# Side-chain substitutions in a minibinder against an Imm30 family immunity protein

The target is an Imm30 family immunity protein from Enterobacteriaceae.

Target sequence: MMNEQDTYWCKKLESSCHFQKESDFDTYSESIEHLNGSTNFHVLERMLFCLNDRDAGEIQYELVEACEKFPIDIYIKCITKNFREISSLSPKWFRLIIQSILNDKTYSNSLISTLKSDQSLDKEYVIEYINKLNIAKYSSIVDKLNN

Starting binder sequence: SGKPLEEMTDEEAKELIKKITKFLERKMEEEGDKVEIKDALESVESSLKNPSSNPKLAVKYLMMIIKANGWDYEEVFE

Folding the sequences together gives this model.
């Protein structure tokens, strides 16, 4: 359940995340600053759905960083629950997010544990995604997921 | 860098961007061009021409590129 302030700033973020006017850059950054520090799963979901592959440069990294600051269990659960949707909305940013997770031992172990313990998650889709990256060192992660 | 990024001036951050850029260019020479690296470097270069740019945020973005490629950030300083 989201409080009124989080709802307001999520809406401001959503209205500015396509950078259709000059003021959107300030609104985007301001919204993220006000959402920073949240631990609410639904806030994180809305923030991640605001990622897209418009070429706005490092300003979009501000959102990625804010999402990564959520507690690891909330972050990993939200990404795994919404894996298909986020990968479709922001393929470039999502690839960077996933590779950052896979290259971090703590985050990759959380990913593996989450996918193995929650049968409602689409583990097979995640395995297929990782395999398509075609990066040899991730084969050990895939092996653990299949075990 | 022995200084936290948050304590850097804009000029210090811009100098760090130059070092990271050289590192990323070296990695592409060694391992082959990567579209995501080229795009990030072009985007940062373009944004830094703007007086309202945020060099510290650009550093963080480039550090994510390093992390996503599985490289060690300490190598930037070698």
């Amino acid at each position: 359940m989201m409080n009124e302030q989080d709802t307001y700033w999520c809406k401001k973020l959503e209205s500015s995340c396509h950078f259709q006017k000059e003021s959107d850059f300030d609104t985007y950054s301001e919204s993220i600053e006000h959402l920073n520090g949240s631990t609410n799963f639904h806030v994180l979901e809305r923030m991640l759905f605001c990622l897209n592959d418009r070429d706005a440069g490092e300003i979009q990294y501000e959102l990625v960083e804010a999402c990564e600051k959520f507690p690891i269990d909330i972050y990993i659960k939200c990404i795994t629950k919404n894996f298909r949707e986020i990968s479709s909305l922001s393929p470039k940013w999502f690839r960077l997010i996933i590779q950052s997770i896979l290259n971090d031992k703590t985050y990759s172990n959380s990913l593996i544990s989450t996918l193995k313990s929650d049968q409602s998650l689409d583990k097979e889709y995640v395995i297929e995604y990782i395999n398509k990256l075609n990066i040899a060192k991730y084969s050990s992660i895939v092996d653990k997921l299949n075990n | 860098s022995g200084k936290p990024l948050e304590e850097m001036t804009d000029e210090e951050a811009k100098e760090l961007i130059k070092k990271i850029t050289k590192f990323l260019e070296r990695k592409m020479e060694e391992e082959g061009d990567k579209v995501e690296i080229k795009d990030a470097l072009e985007s940062v270069e373009s944004s830094l021409k703007n007086p309202s740019s945020n060099p510290k945020l650009a550093v963080k973005y480039l550090m994510m590129i390093i992390k996503a490629n599985g490289w060690d950030y300490e190598e930037v300083f070698e």

All structures and binding outcomes here are computed from modelled interfaces, not measured.

## M64L and K67G

Substituting M64L and K67G renders the binder far less potent in prediction, so the starting sequence remains the working design. In its third helix, M64 lies against the target's Y61, V64, L96 and I97, while K67 touches target S100 and N103. The mutant cannot be placed reliably on the target. Leucine has less reach and glycine tends to destabilize helices, so either could be responsible.

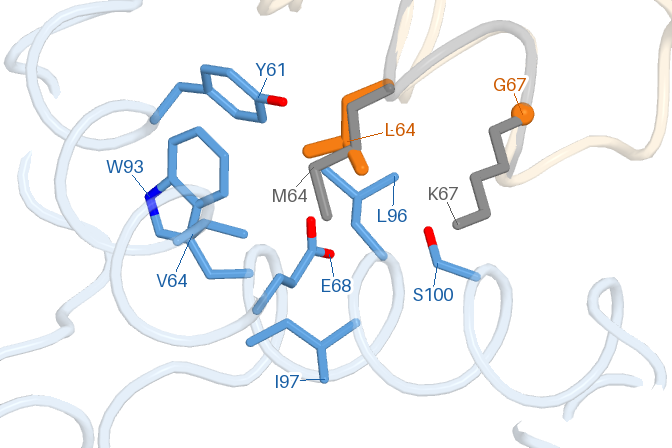
M64L and K67G near target Y61, V64, L96 and S100, with old side chains gray, new ones orange and target residues blue. Here and below, any dashes link polar atoms that lie close in one sampled model; the text follows the consensus of the predictions, so the two can differ.

## L57I and G70P

If L57I and G70P go ahead, the working design is expected to remain the better binder. L57, in helix 3, rests on the target's E58 and E62; isoleucine keeps only E58, and neighboring A58 loses its contact. Proline at loop position 70 meets target K137, which glycine only grazes. The thinner packing around position 57 may outweigh that gain.

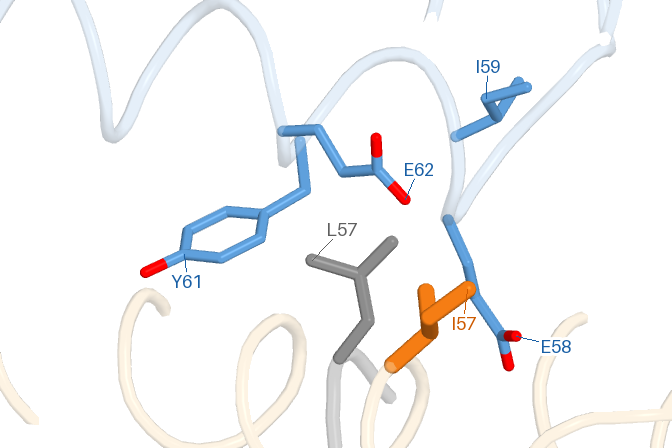
L57I beside target E58, I59, Y61 and E62.

## N50F and S53G

In the N50F/S53G mutant, predicted recognition of the target is better, and it becomes the working design. Neither loop position holds a steady target contact before or after. Elsewhere, binder L57 and K60 add contacts with target Y61, and binder S43 hydrogen-bonds to the backbone of target E58. The loop may help position the helices, but the contacts do not show which substitution matters.

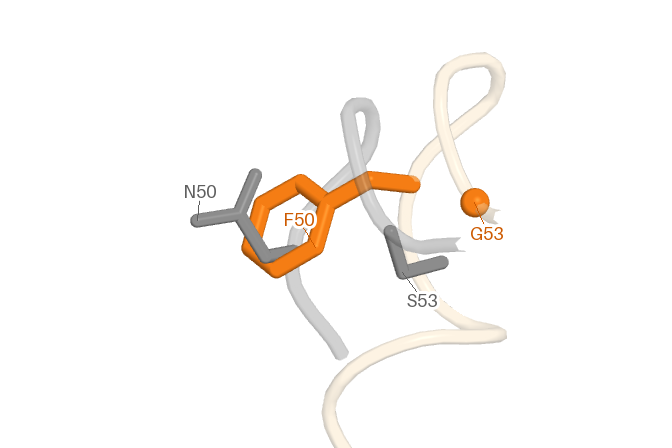
N50F and S53G, with no target residue close enough to be drawn.

## L57G

L57G renders the binder far less potent in the model and is dropped. The leucine covers the target's E58, Y61 and E62, and without it no dependable bound structure emerges. Glycine probably costs both packing surface and helix stability. Even glutamates offer a leucine something to rest on, through the hydrocarbon part of their side chains.

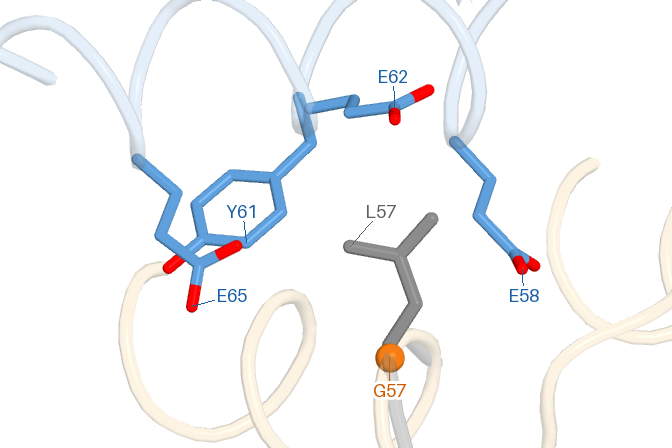
L57G laid onto the earlier design's pose, near target E58, Y61, E62 and E65.

## Y61F and M64W

If Y61F and M64W go ahead, the working design is predicted to be outperformed, so both are carried forward. Binder F61 keeps the tyrosine's contacts with target G57, E58, Y61 and W93, suggesting the hydroxyl is dispensable. W64 retains methionine's partners, extends to target W93 and S100, and hydrogen-bonds to target E68. Its broad ring and NH donor seem suited to a hydrophobic patch with an acidic rim, although the pair shares the credit.

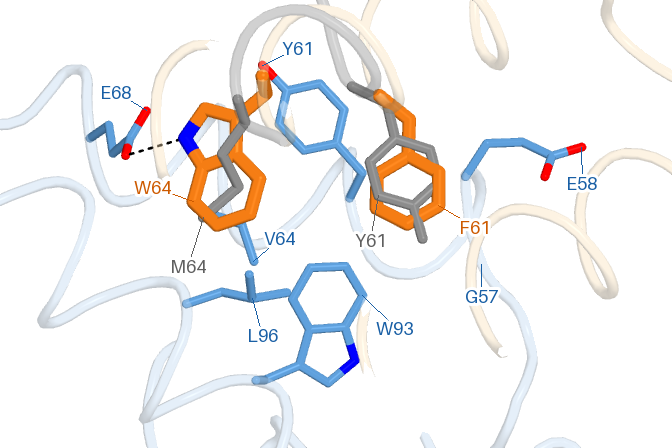
Y61F and M64W among target E58, Y61, V64, E68, W93 and L96.

## K67R

In the K67R mutant, computed recognition is essentially intact, and the working design keeps its lysine. K67 now only brushes the target's N103 and D104, and arginine is similarly loose beside target Y61, E68 and N103. Exchanging one long, positive side chain for another appears to matter little when neither is firmly engaged.

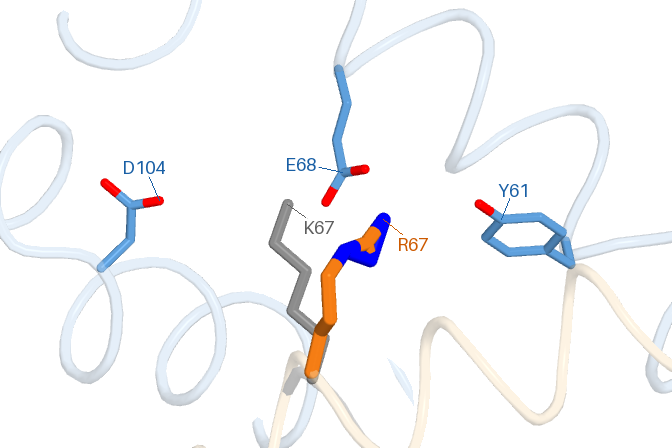
K67R near target Y61, E68 and D104.

## L57I and F61H

Together, L57I and F61H render the binder far less potent by prediction, and neither is kept. Isoleucine preserves the contacts with target E58 and E62. Histidine still meets target Y61 and W93 but loses G57 and E58. A smaller, more polar ring may suit this aromatic patch poorly, though isoleucine, which favors helices less than leucine does, could contribute.

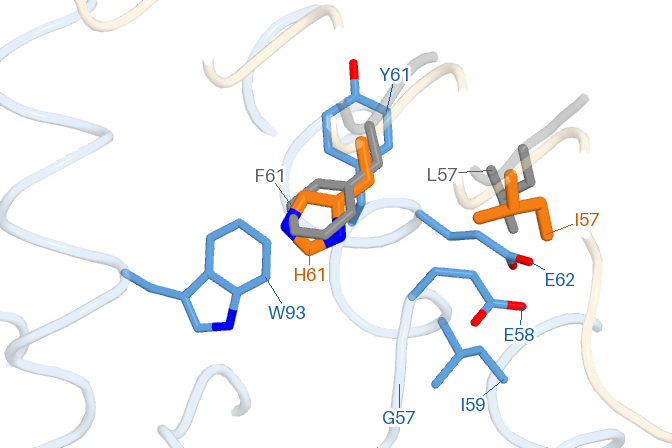
L57I and F61H near target G57, E58, Y61, E62 and W93.

## E36Y and L57E

Should E36Y and L57E go ahead, the working design is expected to stay the better binder. E36, in helix 2, lies against the target's K92 and L96 and forms a salt bridge with its R95. Tyrosine keeps the packing but cannot pair charges. Meanwhile, E57 gives up leucine's contacts and brings a negative charge close to target E65. Both substitutions plausibly worsen the electrostatic match.

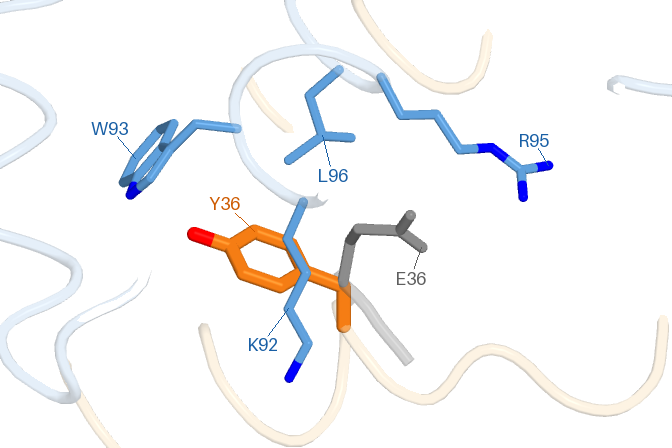
E36Y beside target K92, W93, R95 and L96.

## K67F

With K67F, modelled recognition is about the same, and the working design stands. Phenylalanine settles against target S100, N103 and D104 more closely than lysine, and its backbone hydrogen-bonds to N103. However, binder I65 loses target L96 and binder A68 shifts its contacts. Added packing on this polar edge seems to bring no net benefit.

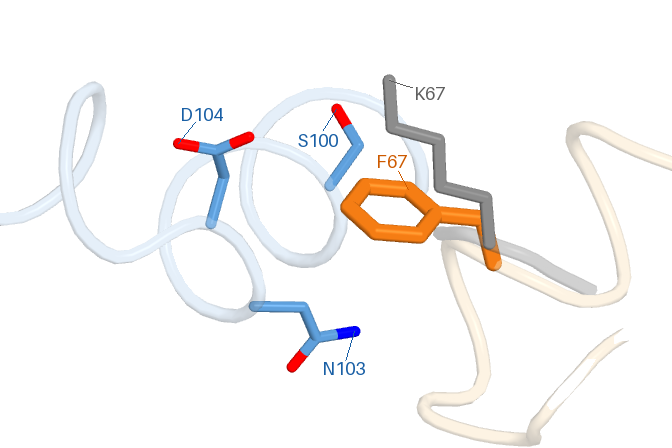
K67F beside target S100, N103 and D104.

## F61L

F61L renders the binder more potent in prediction and joins the working design. Leucine lets go of target G57 but keeps E58, Y61 and W93, so this site evidently does not require an aromatic ring. Binder K34 gains a hydrogen bond to target Q99, binder S43 gains one to target D55, and binder D39 packs against target K92. A more compact hydrophobic residue may let helix 2 seat better.

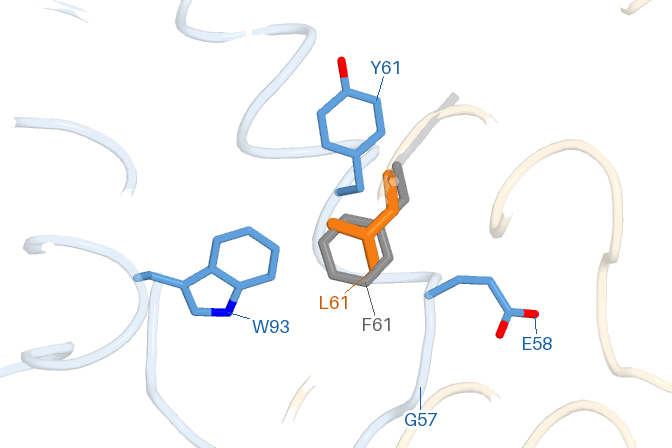
F61L among target G57, E58, Y61 and W93.

## A58M and W64F

If A58M and W64F go ahead, the working design is predicted to remain superior. Methionine, in helix 3, touches only target E58, as alanine does. Phenylalanine covers most of tryptophan's patch but loses target E68, having no donor for the hydrogen bond. Binder K34 and E36 also shed contacts. The smaller ring is a plausible cause, but it is not tested alone.

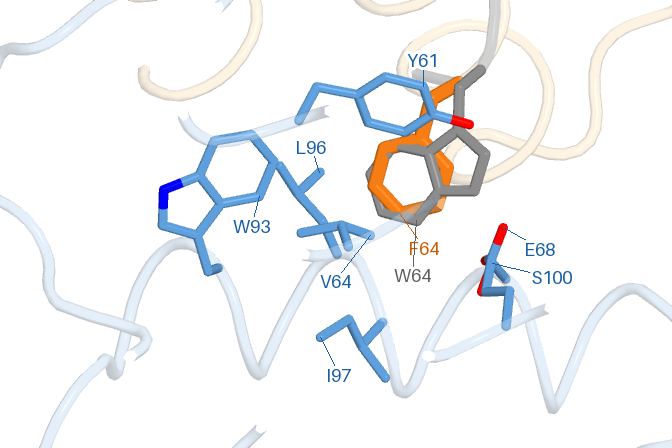
W64F among target Y61, V64, E68, W93, L96, I97 and S100.

## A68L

In the A68L mutant, predicted recognition is poorer, so alanine stays. Binder A68 sits close enough to target S100 for a backbone-to-backbone hydrogen bond. Leucine reaches target L96 and Q99 but forfeits that bond, and binder K34 and E36 lose contacts too. The extra bulk probably disturbs the close approach at this end of helix 3.

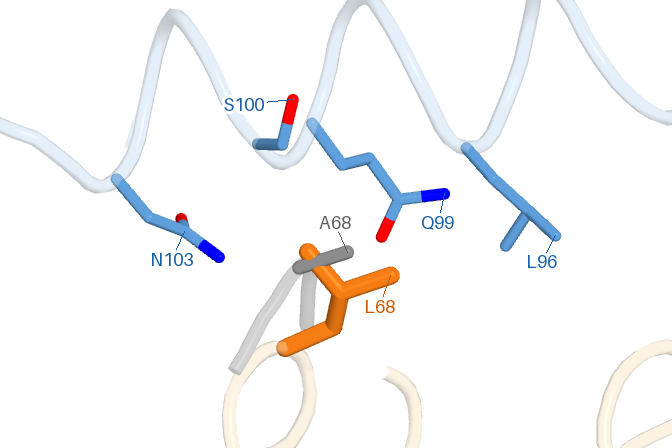
A68L beside target L96, Q99, S100 and N103.

## K34I

K34I renders the binder neither more nor less potent in the model and is not adopted. The loop lysine hydrogen-bonds to target Q99, whereas isoleucine finds no lasting partner. Binder N69 bonds to Q99 instead, which may compensate. An exposed hydrogen bond may also be worth little, since water can replace it.

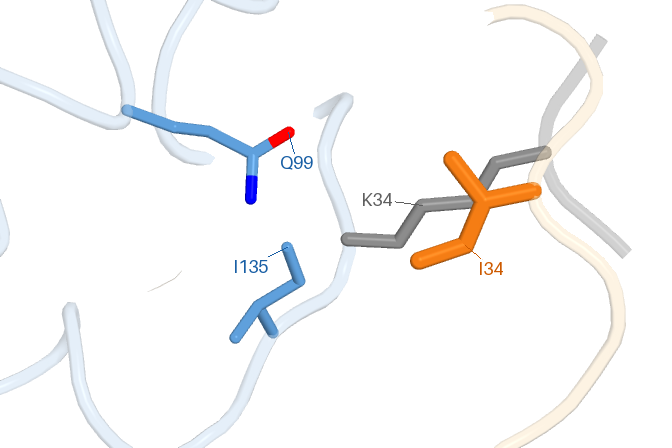
K34I near target Q99 and I135.

## G53D and G70S

If G53D and G70S go ahead, the working design is expected to be by far the better binder. Aspartate, like glycine, only skims target E58, but adds a like charge. Serine touches target N103, while binder A68 and N69 lose backbone hydrogen bonds to target S100 and K137, respectively. Glycine may permit loop shapes that these residues resist, though the two effects cannot be separated.

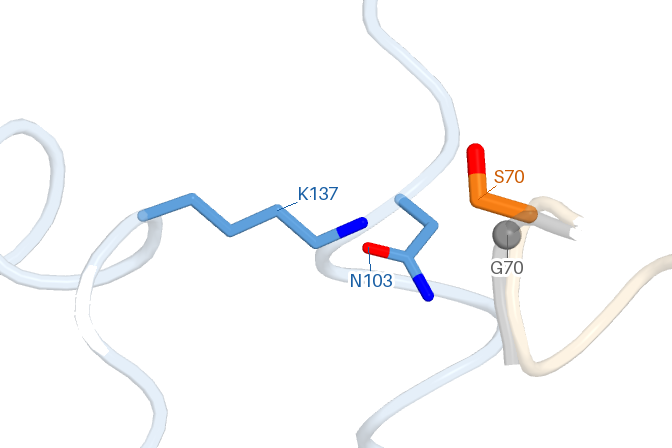
G70S near target N103 and K137.

## E36M and L61T

In the E36M/L61T mutant, computed recognition is far poorer, and both substitutions are discarded. Methionine packs against target K92, W93 and L96 but gives up the salt bridge to R95. Threonine keeps target E58 and Y61 yet no longer reaches W93, and binder K34, D39 and S43 lose contacts. The missing charge pair and the short, polar residue at position 61 are both likely contributors.

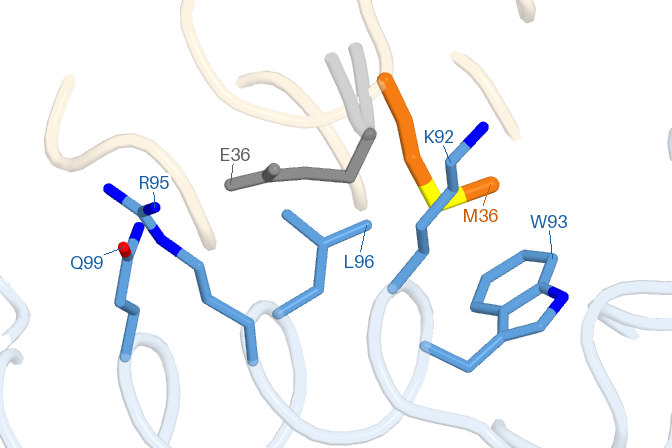
E36M among target K92, W93, R95, L96 and Q99.

## L57I and W64F

Combining L57I and W64F renders the binder far less potent in prediction, leaving the working design unchanged. Both new side chains touch the same target residues as before, but the hydrogen bond to target E68 disappears, and binder K34 and E36 lose contacts. These changes alone hardly explain so large a drop. Every mutant containing either substitution fares worse, though always with a second change present.

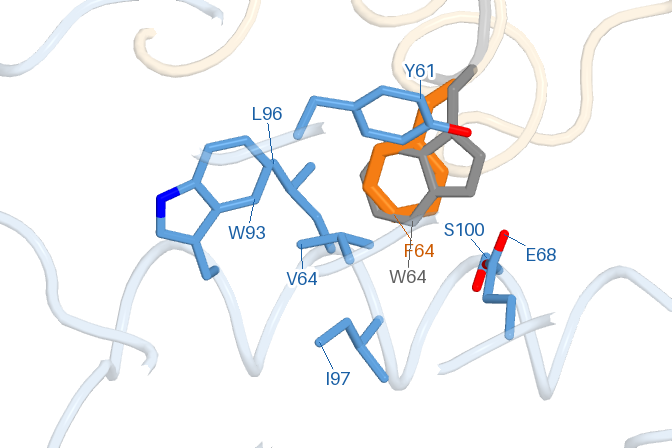
W64F surrounded by target Y61, V64, E68, W93, L96, I97 and S100.

## The final design and what the target favors

The best design overall carries N50F, S53G, Y61L and M64W. It is predicted to bind far better than the starting sequence, with a confidently modelled interface.

Final binder sequence: SGKPLEEMTDEEAKELIKKITKFLERKMEEEGDKVEIKDALESVESSLKFPSGNPKLAVKLLMWIIKANGWDYEEVFE

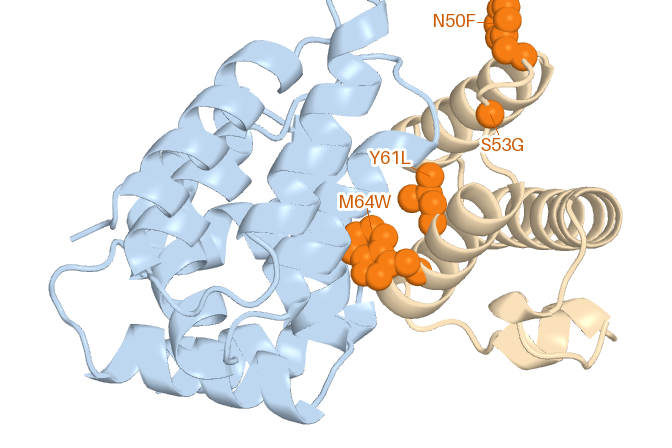
The final complex, with the target pale blue, the binder pale orange and the side chains that differ from the start as orange spheres.

The predictions favor a hydrophobic face on binder helix 3. Leucine at 57 rests on target E58 and E62, and leucine at 61 meets target Y61 and W93. Tryptophan at 64 spans the patch around target V64, L96 and I97 while hydrogen-bonding to target E68. Position 68 does better with alanine than leucine, apparently because the backbone must approach target S100.

Around this core, the models favor complementary polar residues. Binder E36, D39 and K60 pair with target R95, K92 and E65, respectively, and binder S43 and S47 hydrogen-bond to target D55 and E58. The loops do best with F50, G53 and G70, although their separate contributions are unresolved. Binder positions 34 and 67 tolerate the hydrophobic replacements tried.

The clearest things to avoid are glycine at 57 and added bulk at 68. Paired substitutions also argue, less directly, against isoleucine at 57, polar residues at 61, leucine or phenylalanine at 64, losing the charge at 36, and placing acidic side chains near the target's glutamates.